The binder covers a small patch on a helix-turn-helix protein from Gammaproteobacteria, where a helix ends and runs into a loop. Leucine and alanine side chains make part of this surface nonpolar, and charged residues lie around it.

Target sequence: MPGSLATQHFARRLKAARLAAGYTQTELGVRIGLEEDVASTRINRYEKAVHKADIETIEKMARELGVPAAYLLASDDRLAKAILGFASLKPGDQDAVLAAIKKLAPNLPDIV

Starting design, a helical minibinder of 77 residues: SEDDKKDILEDAEVILKMYFKEGGISDDDLEELLNMKMFQKLAKIAFPGKSEEELREMIRKNPEEFRKSFLEKLKKQ

Computed backbone of the complex, before any changes:
């Protein structure tokens, strides 16, 4: 049985980010602290949506892959693209994007 | 190892599916593919000695033949 839709999105984004970074499953697993002899199996299970990573493991993978953890966790592809793009911008451009969002969605709660 | 070879082939198939559509590959997608680090690594394995420009030309000339040759070369590793 495949995992939940959210787990499937995470698995797909994890694989895409790993391929973009140029790491094999073994290389990624070793970088996040797994022993070499189990590294590829553990990463493969995440990428097949058979196993769920805990928050700490997600944060480690995101750091090594150079993407926000929020990108990996987003269940909506448009949101995932927005997160990845936003993180790549310089602070001034990030501020401009935040201002544009506030104009389009003026009732956003102040919960940051 | 056999696990590494299996992982490489699976990665290659995923990459090809991401970028090659019916009718080939768009110019924008081709540039994204050529800049993808895993593709660069796998292409050095499959076509040692081919430059980025040679790879671009091979893909533009016959995307389907490139796809088949890429997988075939990786399987022989």
């Amino acid at each position: 049985m495949p995992g939940s839709l959210a787990t499937q999105h995470f698995a797909r984004r994890l694989k895409a980010a790993r391929l973009a970074a140029g790491y094999t499953q073994t290389e990624l697993g070793v970088r996040i602290g797994l022993e070499e002899d189990v590294a590829s199996t553990r990463i493969n299970r995440y990428e097949k949506a058979v196993h769920k990573a805990d928050i700490e493991t997600i944060e480690k993978m995101a750091r090594e892959l150079g993407v926000p953890a929020a990108y990996l966790l987003a269940s909506d592809d448009r949101l995932a693209k927005a997160i990845l793009g936003f993180a790549s911008l310089k602070p001034g451009d990030q501020d401009a994007v935040l201002a544009a969002i506030k104009k389009l969605a003026p009732n956003l709660p102040d919960i940051v | 190892s056999e696990d590494d070879k299996k992982d490489i082939l699976e990665d290659a198939e995923v990459i090809l599916k991401m970028y090659f559509k019916e009718g080939g590959i768009s110019d924008d997608d081709l540039e994204e593919l050529l800049n993808m680090k895993m593709f660069q690594k796998l292409a050095k394995i499959a076509f040692p000695g081919k430059s980025e420009e040679e790879l671009r030309e091979m893909i533009r000339k016959n995307p389907e033949e490139f796809r088949k040759s890429f997988l075939e070369k990786l399987k022989k590793q």

All structures are computed, and every statement about binding is a prediction from a modelled interface rather than a measurement. Each variant introduces replacements into the binder and is compared with the running best, initially the starting design.

The first variant combines D to T at position 4, D to E at position 7, M to L at position 18 and M to Q at position 38, and it ranks far lower. Originally, binder M38 lies against target L19, G22 and Y23 and shares a backbone hydrogen bond with that leucine, while the other three residues only graze the target. Polar glutamine may suit this patch poorly, but the variant has no reliable pose to inspect.

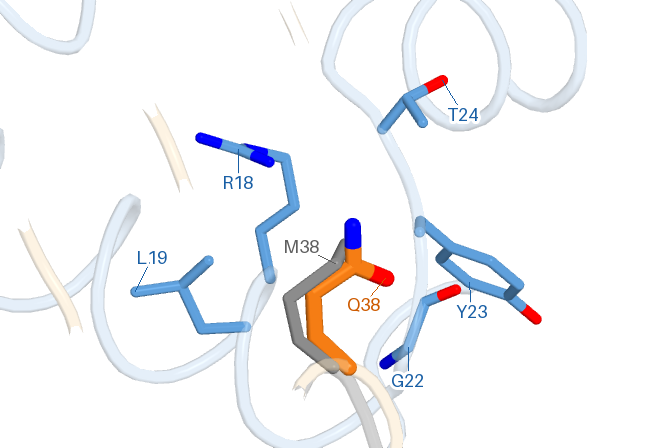
M to Q at position 38 beside target L19, G22 and Y23, with the old side chain gray, the new one orange and target residues blue. In every panel, a dashed line is a polar contact in that particular model; only those that persist from model to model count as bonds in the text.

With D to H at position 7, D to Q at position 11, V to S at position 14 and K to W at position 37, predicted affinity falls sharply. Binder D11 normally forms a salt bridge with target R18, which neutral glutamine cannot reproduce. Binder V14 and K37 rest on target K15 and A21, respectively, so several contacts are at stake, and the variant cannot be placed with confidence.

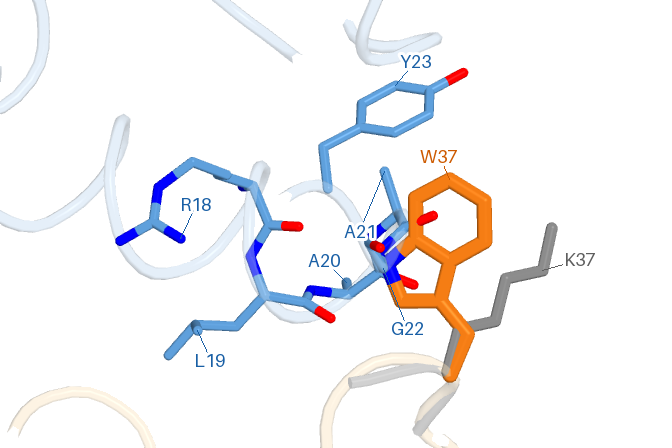
K to W at position 37 near target A21, overlaid on the earlier pose.

Changing D to L at position 11, V to M at position 14, K to R at position 37 and K to E at position 41 gives a variant that ranks far worse. No dependable pose emerges. In the running best, binder D11 pairs with target R18 and binder K41 with target E27. Leucine removes one charge and glutamate reverses the other, which may explain the decline.

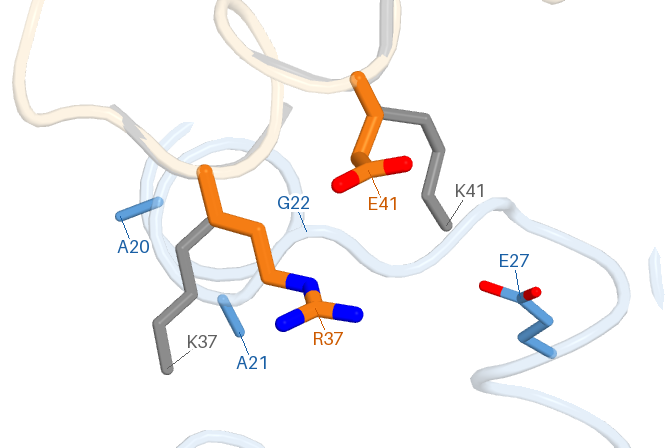
K to R at position 37 and K to E at position 41 near target A21 and E27, overlaid on the earlier pose.

Next come V to G at position 14, Y to F at position 19 and L to M at position 33. The variant ranks higher and becomes the running best. Glycine only brushes target K15, where valine packed, and the other two positions make no lasting target contact before or after. Binder I15 also loses its packing on target L19, and binder K41 its salt bridge with target E27. These losses do not explain the gain.

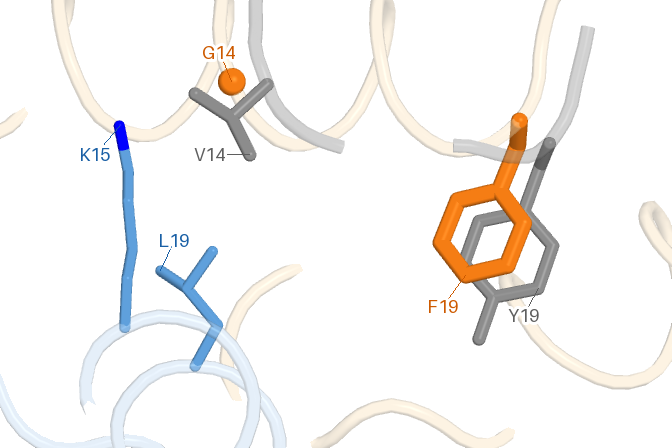
V to G at position 14 and Y to F at position 19, shown with target K15 and L19.

On this background, M to I at position 18 with R to K at position 67 underperforms in silico. Binder M18 lightly touches target A16 and L19, whereas isoleucine reaches only the leucine. Position 67 has no steady contact in either form, so the shorter reach of isoleucine is a plausible cause.

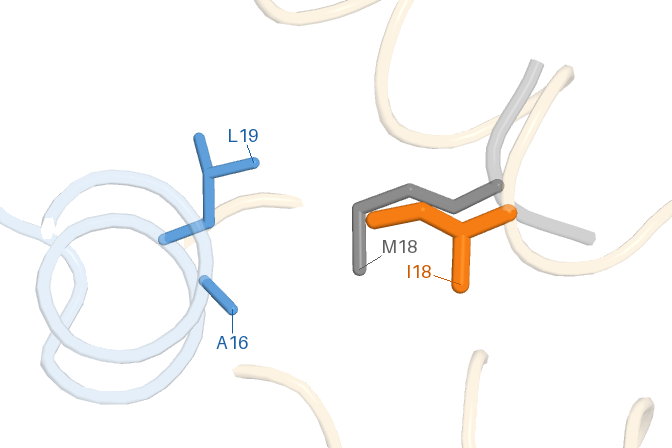
M to I at position 18 beside target A16 and L19.

When M to K at position 18, D to A at position 29, M to Y at position 36 and M to A at position 38 are combined, the modelled interface deteriorates greatly. Binder A38 keeps the backbone hydrogen bond and packing with target L19 but gives up target G22, Y23 and T24, all covered by methionine. Binder K18 loses touch with the target. Added contacts, including binder Y36 against target A20, apparently cannot compensate.

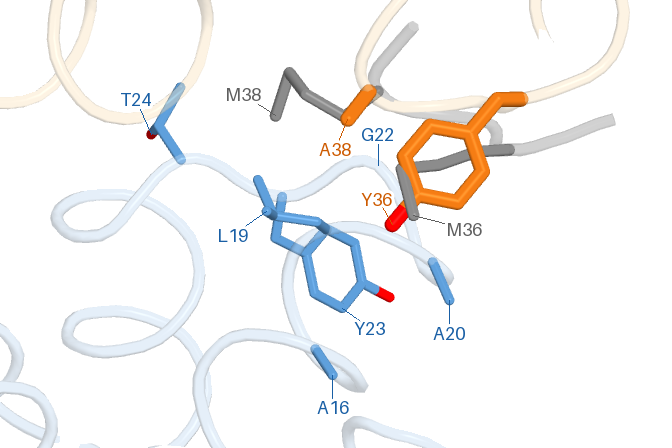
M to A at position 38 and M to Y at position 36 near target L19, A20 and Y23.

A variant carrying M to K at position 18 and K to R at position 41 ranks lower. Binder R41 retains the hydrogen bond to the backbone of target G22 and adds a salt bridge with target E27, while binder D4 gains a hydrogen bond to target T26. Lysine at position 18, however, loses methionine's light nonpolar contacts, which may matter more.

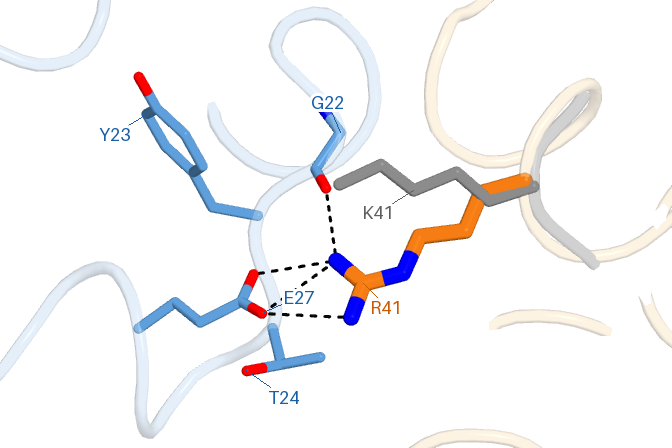
K to R at position 41 beside target G22 and E27.

After M to I at position 18, D to E at position 28 and K to E at position 75, predicted affinity falls. Isoleucine again fails to reach target A16, and the other two positions do not engage the target. The recurrence suggests a preference for methionine at position 18, although the replacement is not tested alone.

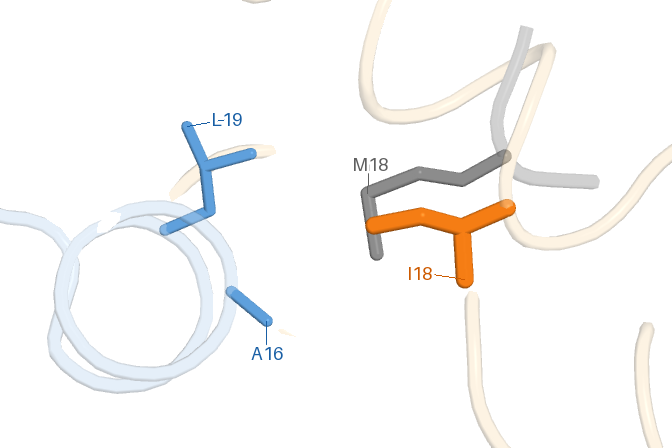
M to I at position 18, shown with target A16 and L19.

The combination of E to R at position 10, M to H at position 36, M to I at position 38 and K to R at position 41 ranks much worse. Both methionines pack against target L19 in the running best, and polar histidine and branched isoleucine may fit it less well. The variant's pose is too uncertain to confirm this.

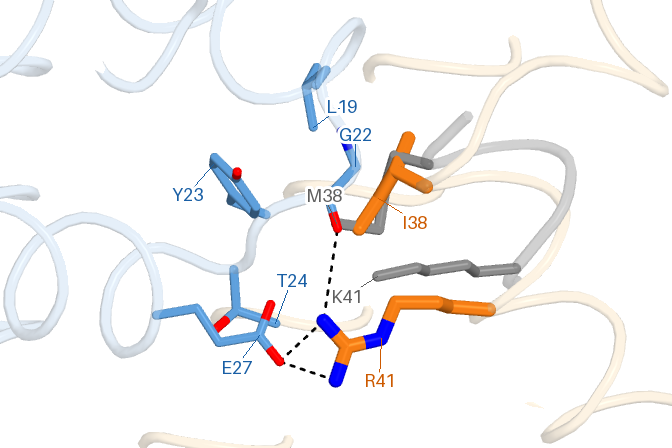
M to I at position 38 and K to R at position 41 near target L19, G22 and E27.

Introducing N to K at position 35, M to S at position 36, M to R at position 38 and M to L at position 58 makes predicted affinity fall steeply. No convincing pose is found. Positions 35 and 58 had no stable target contact, so the likelier cause is exchanging the two methionines around target L19 for a small polar residue and a charged one.

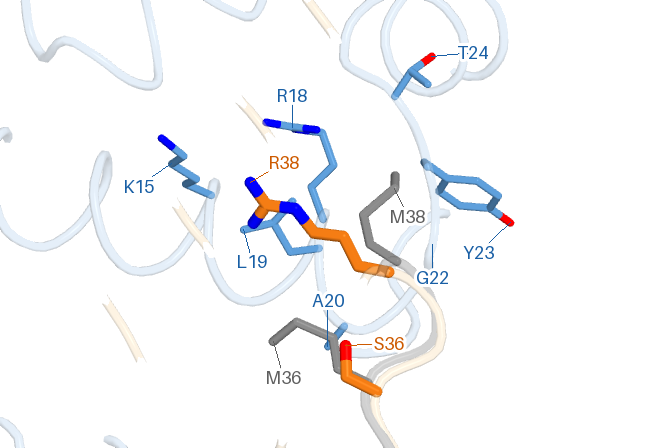
M to R at position 38 and M to S at position 36 around target L19, overlaid on the earlier pose.

With D to N at position 7 and K to T at position 41, the modelled interface deteriorates. Binder N7 packs against and hydrogen bonds to target Q25, which aspartate only grazed, and binder D4 gains a hydrogen bond to target T26. The short threonine loses lysine's hydrogen bond to the backbone of target G22, a loss that may outweigh those gains.

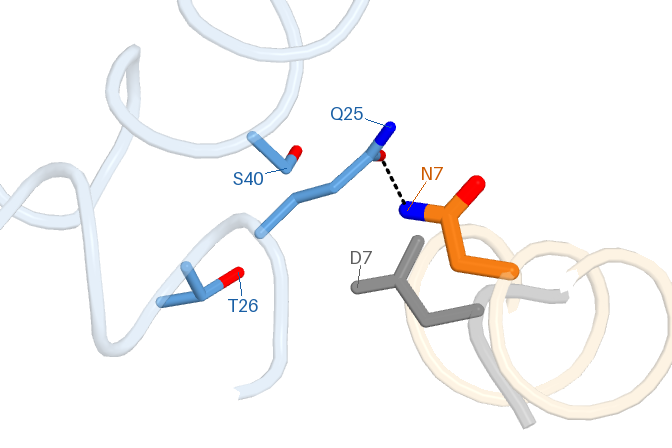
D to N at position 7 beside target Q25, T26 and S40.

The variant with E to S at position 10, K to N at position 37 and M to S at position 38 underperforms by a wide margin in silico. Its placement on the target is unresolved. Binder K37 and M38 had covered target L19 and the stretch from A21 to T24, which shorter polar side chains would probably leave partly exposed.

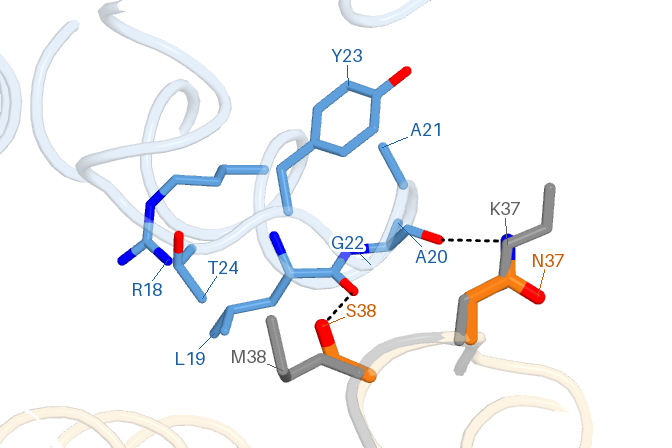
M to S at position 38 and K to N at position 37 near target L19, A21 and Y23.

With D to A at position 7 and D to S at position 29, the modelled interface improves, and both replacements are carried forward. Alanine gives up aspartate's glancing contacts with target Q25, T26 and S40, while position 29 has no steady contact either way. Removing negative charge or favoring the first helix with alanine might help, but the contacts offer no clear explanation.

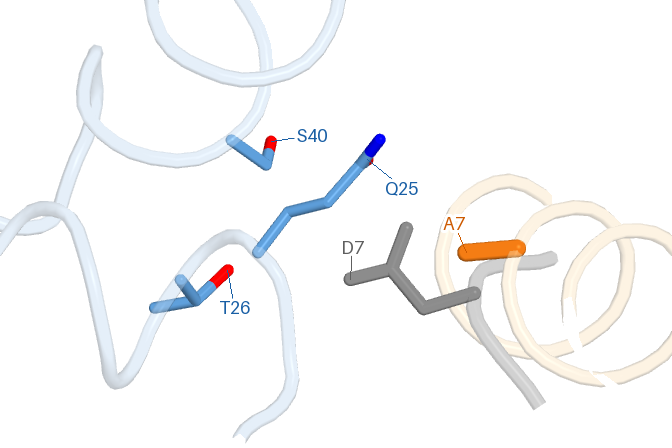
D to A at position 7, shown with target Q25, T26 and S40.

Next, I to R at position 8, M to I at position 18, M to R at position 38 and K to E at position 75 together rank far lower. In the running best, binder M18 now packs against target A16, and binder M38 still spans target L19 and the loop. The variant has no trustworthy pose, plausibly because it disturbs both contacts.

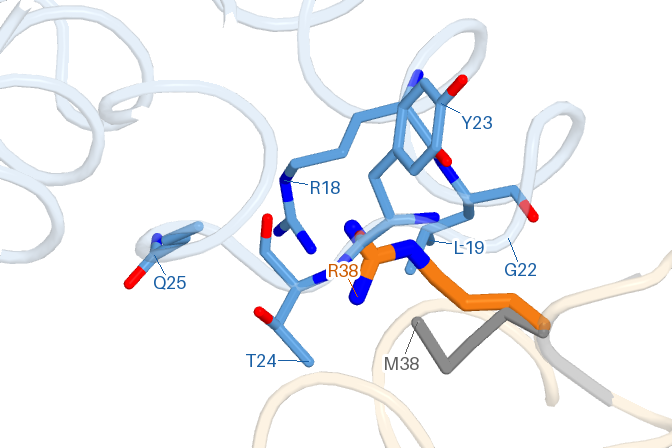
M to R at position 38 near target L19, G22 and Y23, overlaid on the earlier pose.

A variant combining I to R at position 8, L to F at position 16, K to E at position 17 and K to R at position 37 outperforms the running best in silico and takes its place. Binder R37 rests on target A21 as lysine did, and the other three positions remain without steady target contacts. The gain cannot be traced to a new contact or to any one replacement.

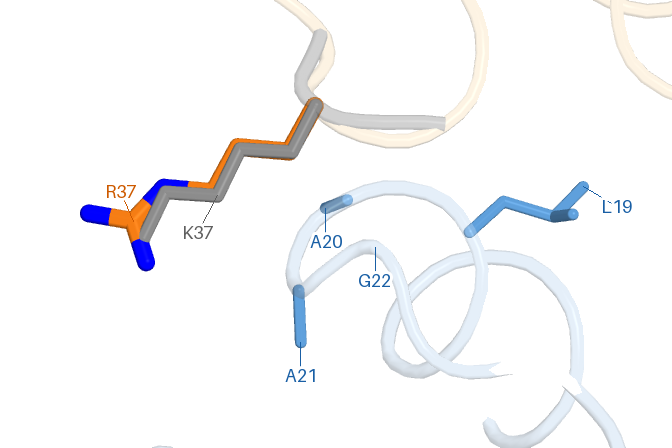
K to R at position 37 beside target A21.

Following A to D at position 7, M to S at position 36, R to K at position 37 and K to Y at position 50, predicted affinity falls markedly. Binder M36 had covered target L19 and A20, whereas serine scarcely reaches the leucine. That loss is the likeliest cause, since binder K37 still meets target A21, binder D7 merely grazes target Q25 and position 50 makes no lasting contact. The salt bridge from binder K41 to target E27 returns without rescuing the variant.

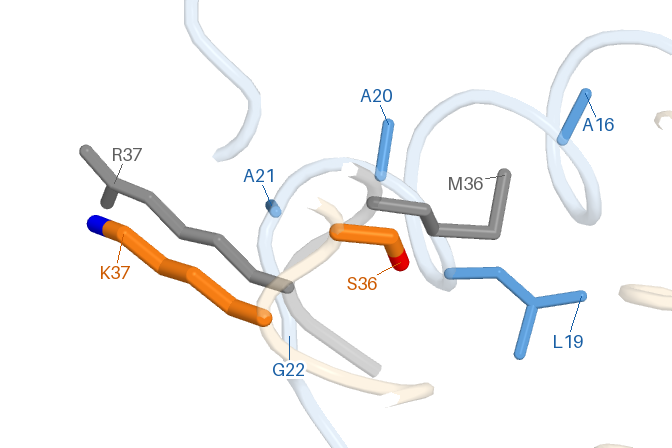
R to K at position 37 and M to S at position 36 near target L19, A20 and A21.

Pairing F to I at position 16 with M to I at position 18 yields a variant that ranks far worse. It cannot be positioned reliably. Isoleucine may forfeit the packing of binder M18 on target A16. Binder F16 has no steady target contact, so any effect of replacing it probably acts through the binder's own fold.

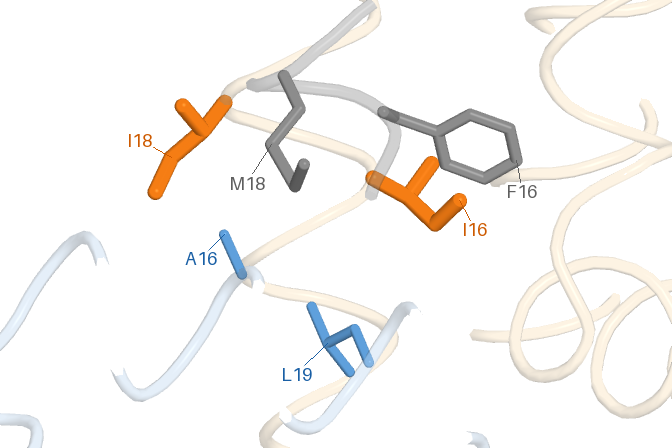
M to I at position 18 and F to I at position 16 with target A16 and L19, overlaid on the earlier pose.

With E to S at position 10, I to F at position 15 and M to Y at position 38, the modelled interface deteriorates substantially. Tyrosine still lies against target L19, G22 and Y23, but loses the backbone hydrogen bond and the contact with target T24. Binder M36 no longer packs on target L19, binder K41 loses its bond to target G22, and binder R37 trades packing on target A21 for a hydrogen bond to its backbone. The bulkier rings may displace this segment, at a cost exceeding the new hydrogen bonds from binder S10 to target K15 and the packing of binder F15 on target L19.

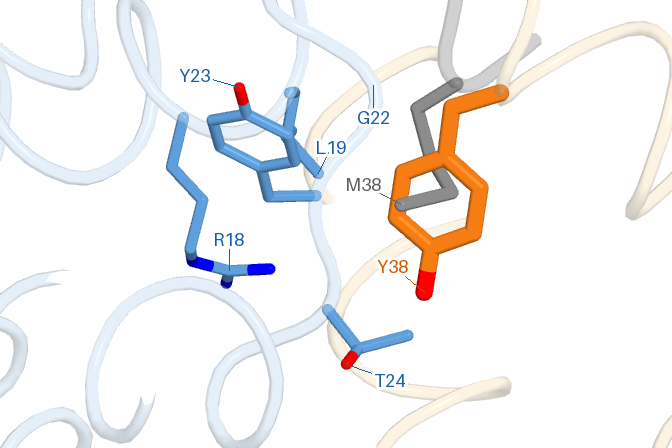
M to Y at position 38 beside target L19, G22, Y23 and T24.

The overall best design ranks far higher than the start. It accumulates three sets of replacements: V to G at position 14, Y to F at position 19 and L to M at position 33; D to A at position 7 and D to S at position 29; and I to R at position 8, L to F at position 16, K to E at position 17 and K to R at position 37. Its interface is predicted with confidence.

Final sequence: SEDDKKARLEDAEGIFEMFFKEGGISDDSLEEMLNMRMFQKLAKIAFPGKSEEELREMIRKNPEEFRKSFLEKLKKQ

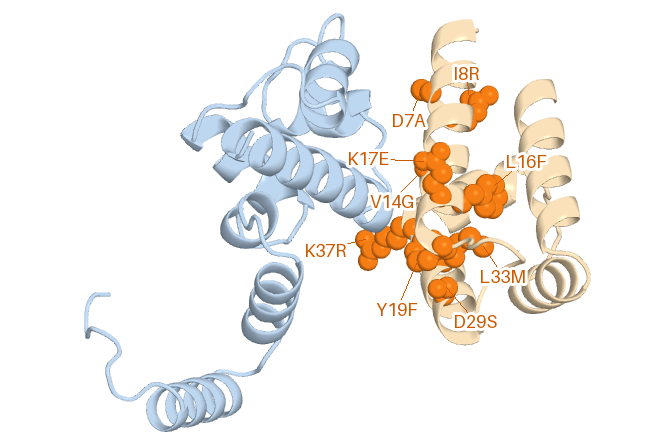
The whole final complex, with the target pale blue, the binder pale orange and side chains that differ from the start as orange spheres.

The predictions favor a binder that surrounds target L19 and its neighbors with long, flexible, nonpolar side chains. Binder M38 covers that leucine and the target loop from G22 to T24 while making a backbone hydrogen bond, binder M36 covers target L19 and A20, and binder M18 reaches target A16. Around them, the favored arrangement has aspartate at position 11 to pair with target R18, a long side chain such as arginine at position 37 against target A21, and lysine at position 41 to reach the backbone of target G22.

The predictions argue against small, polar, charged, branched or aromatic substitutes for the three methionines, although each was tried alongside other replacements. Extra hydrogen bonds at the rim or a salt bridge to target E27 do not appear to repay the loss of central contacts. The variants that rank higher leave the three methionines intact and mostly alter positions at the edge of the interface or away from it.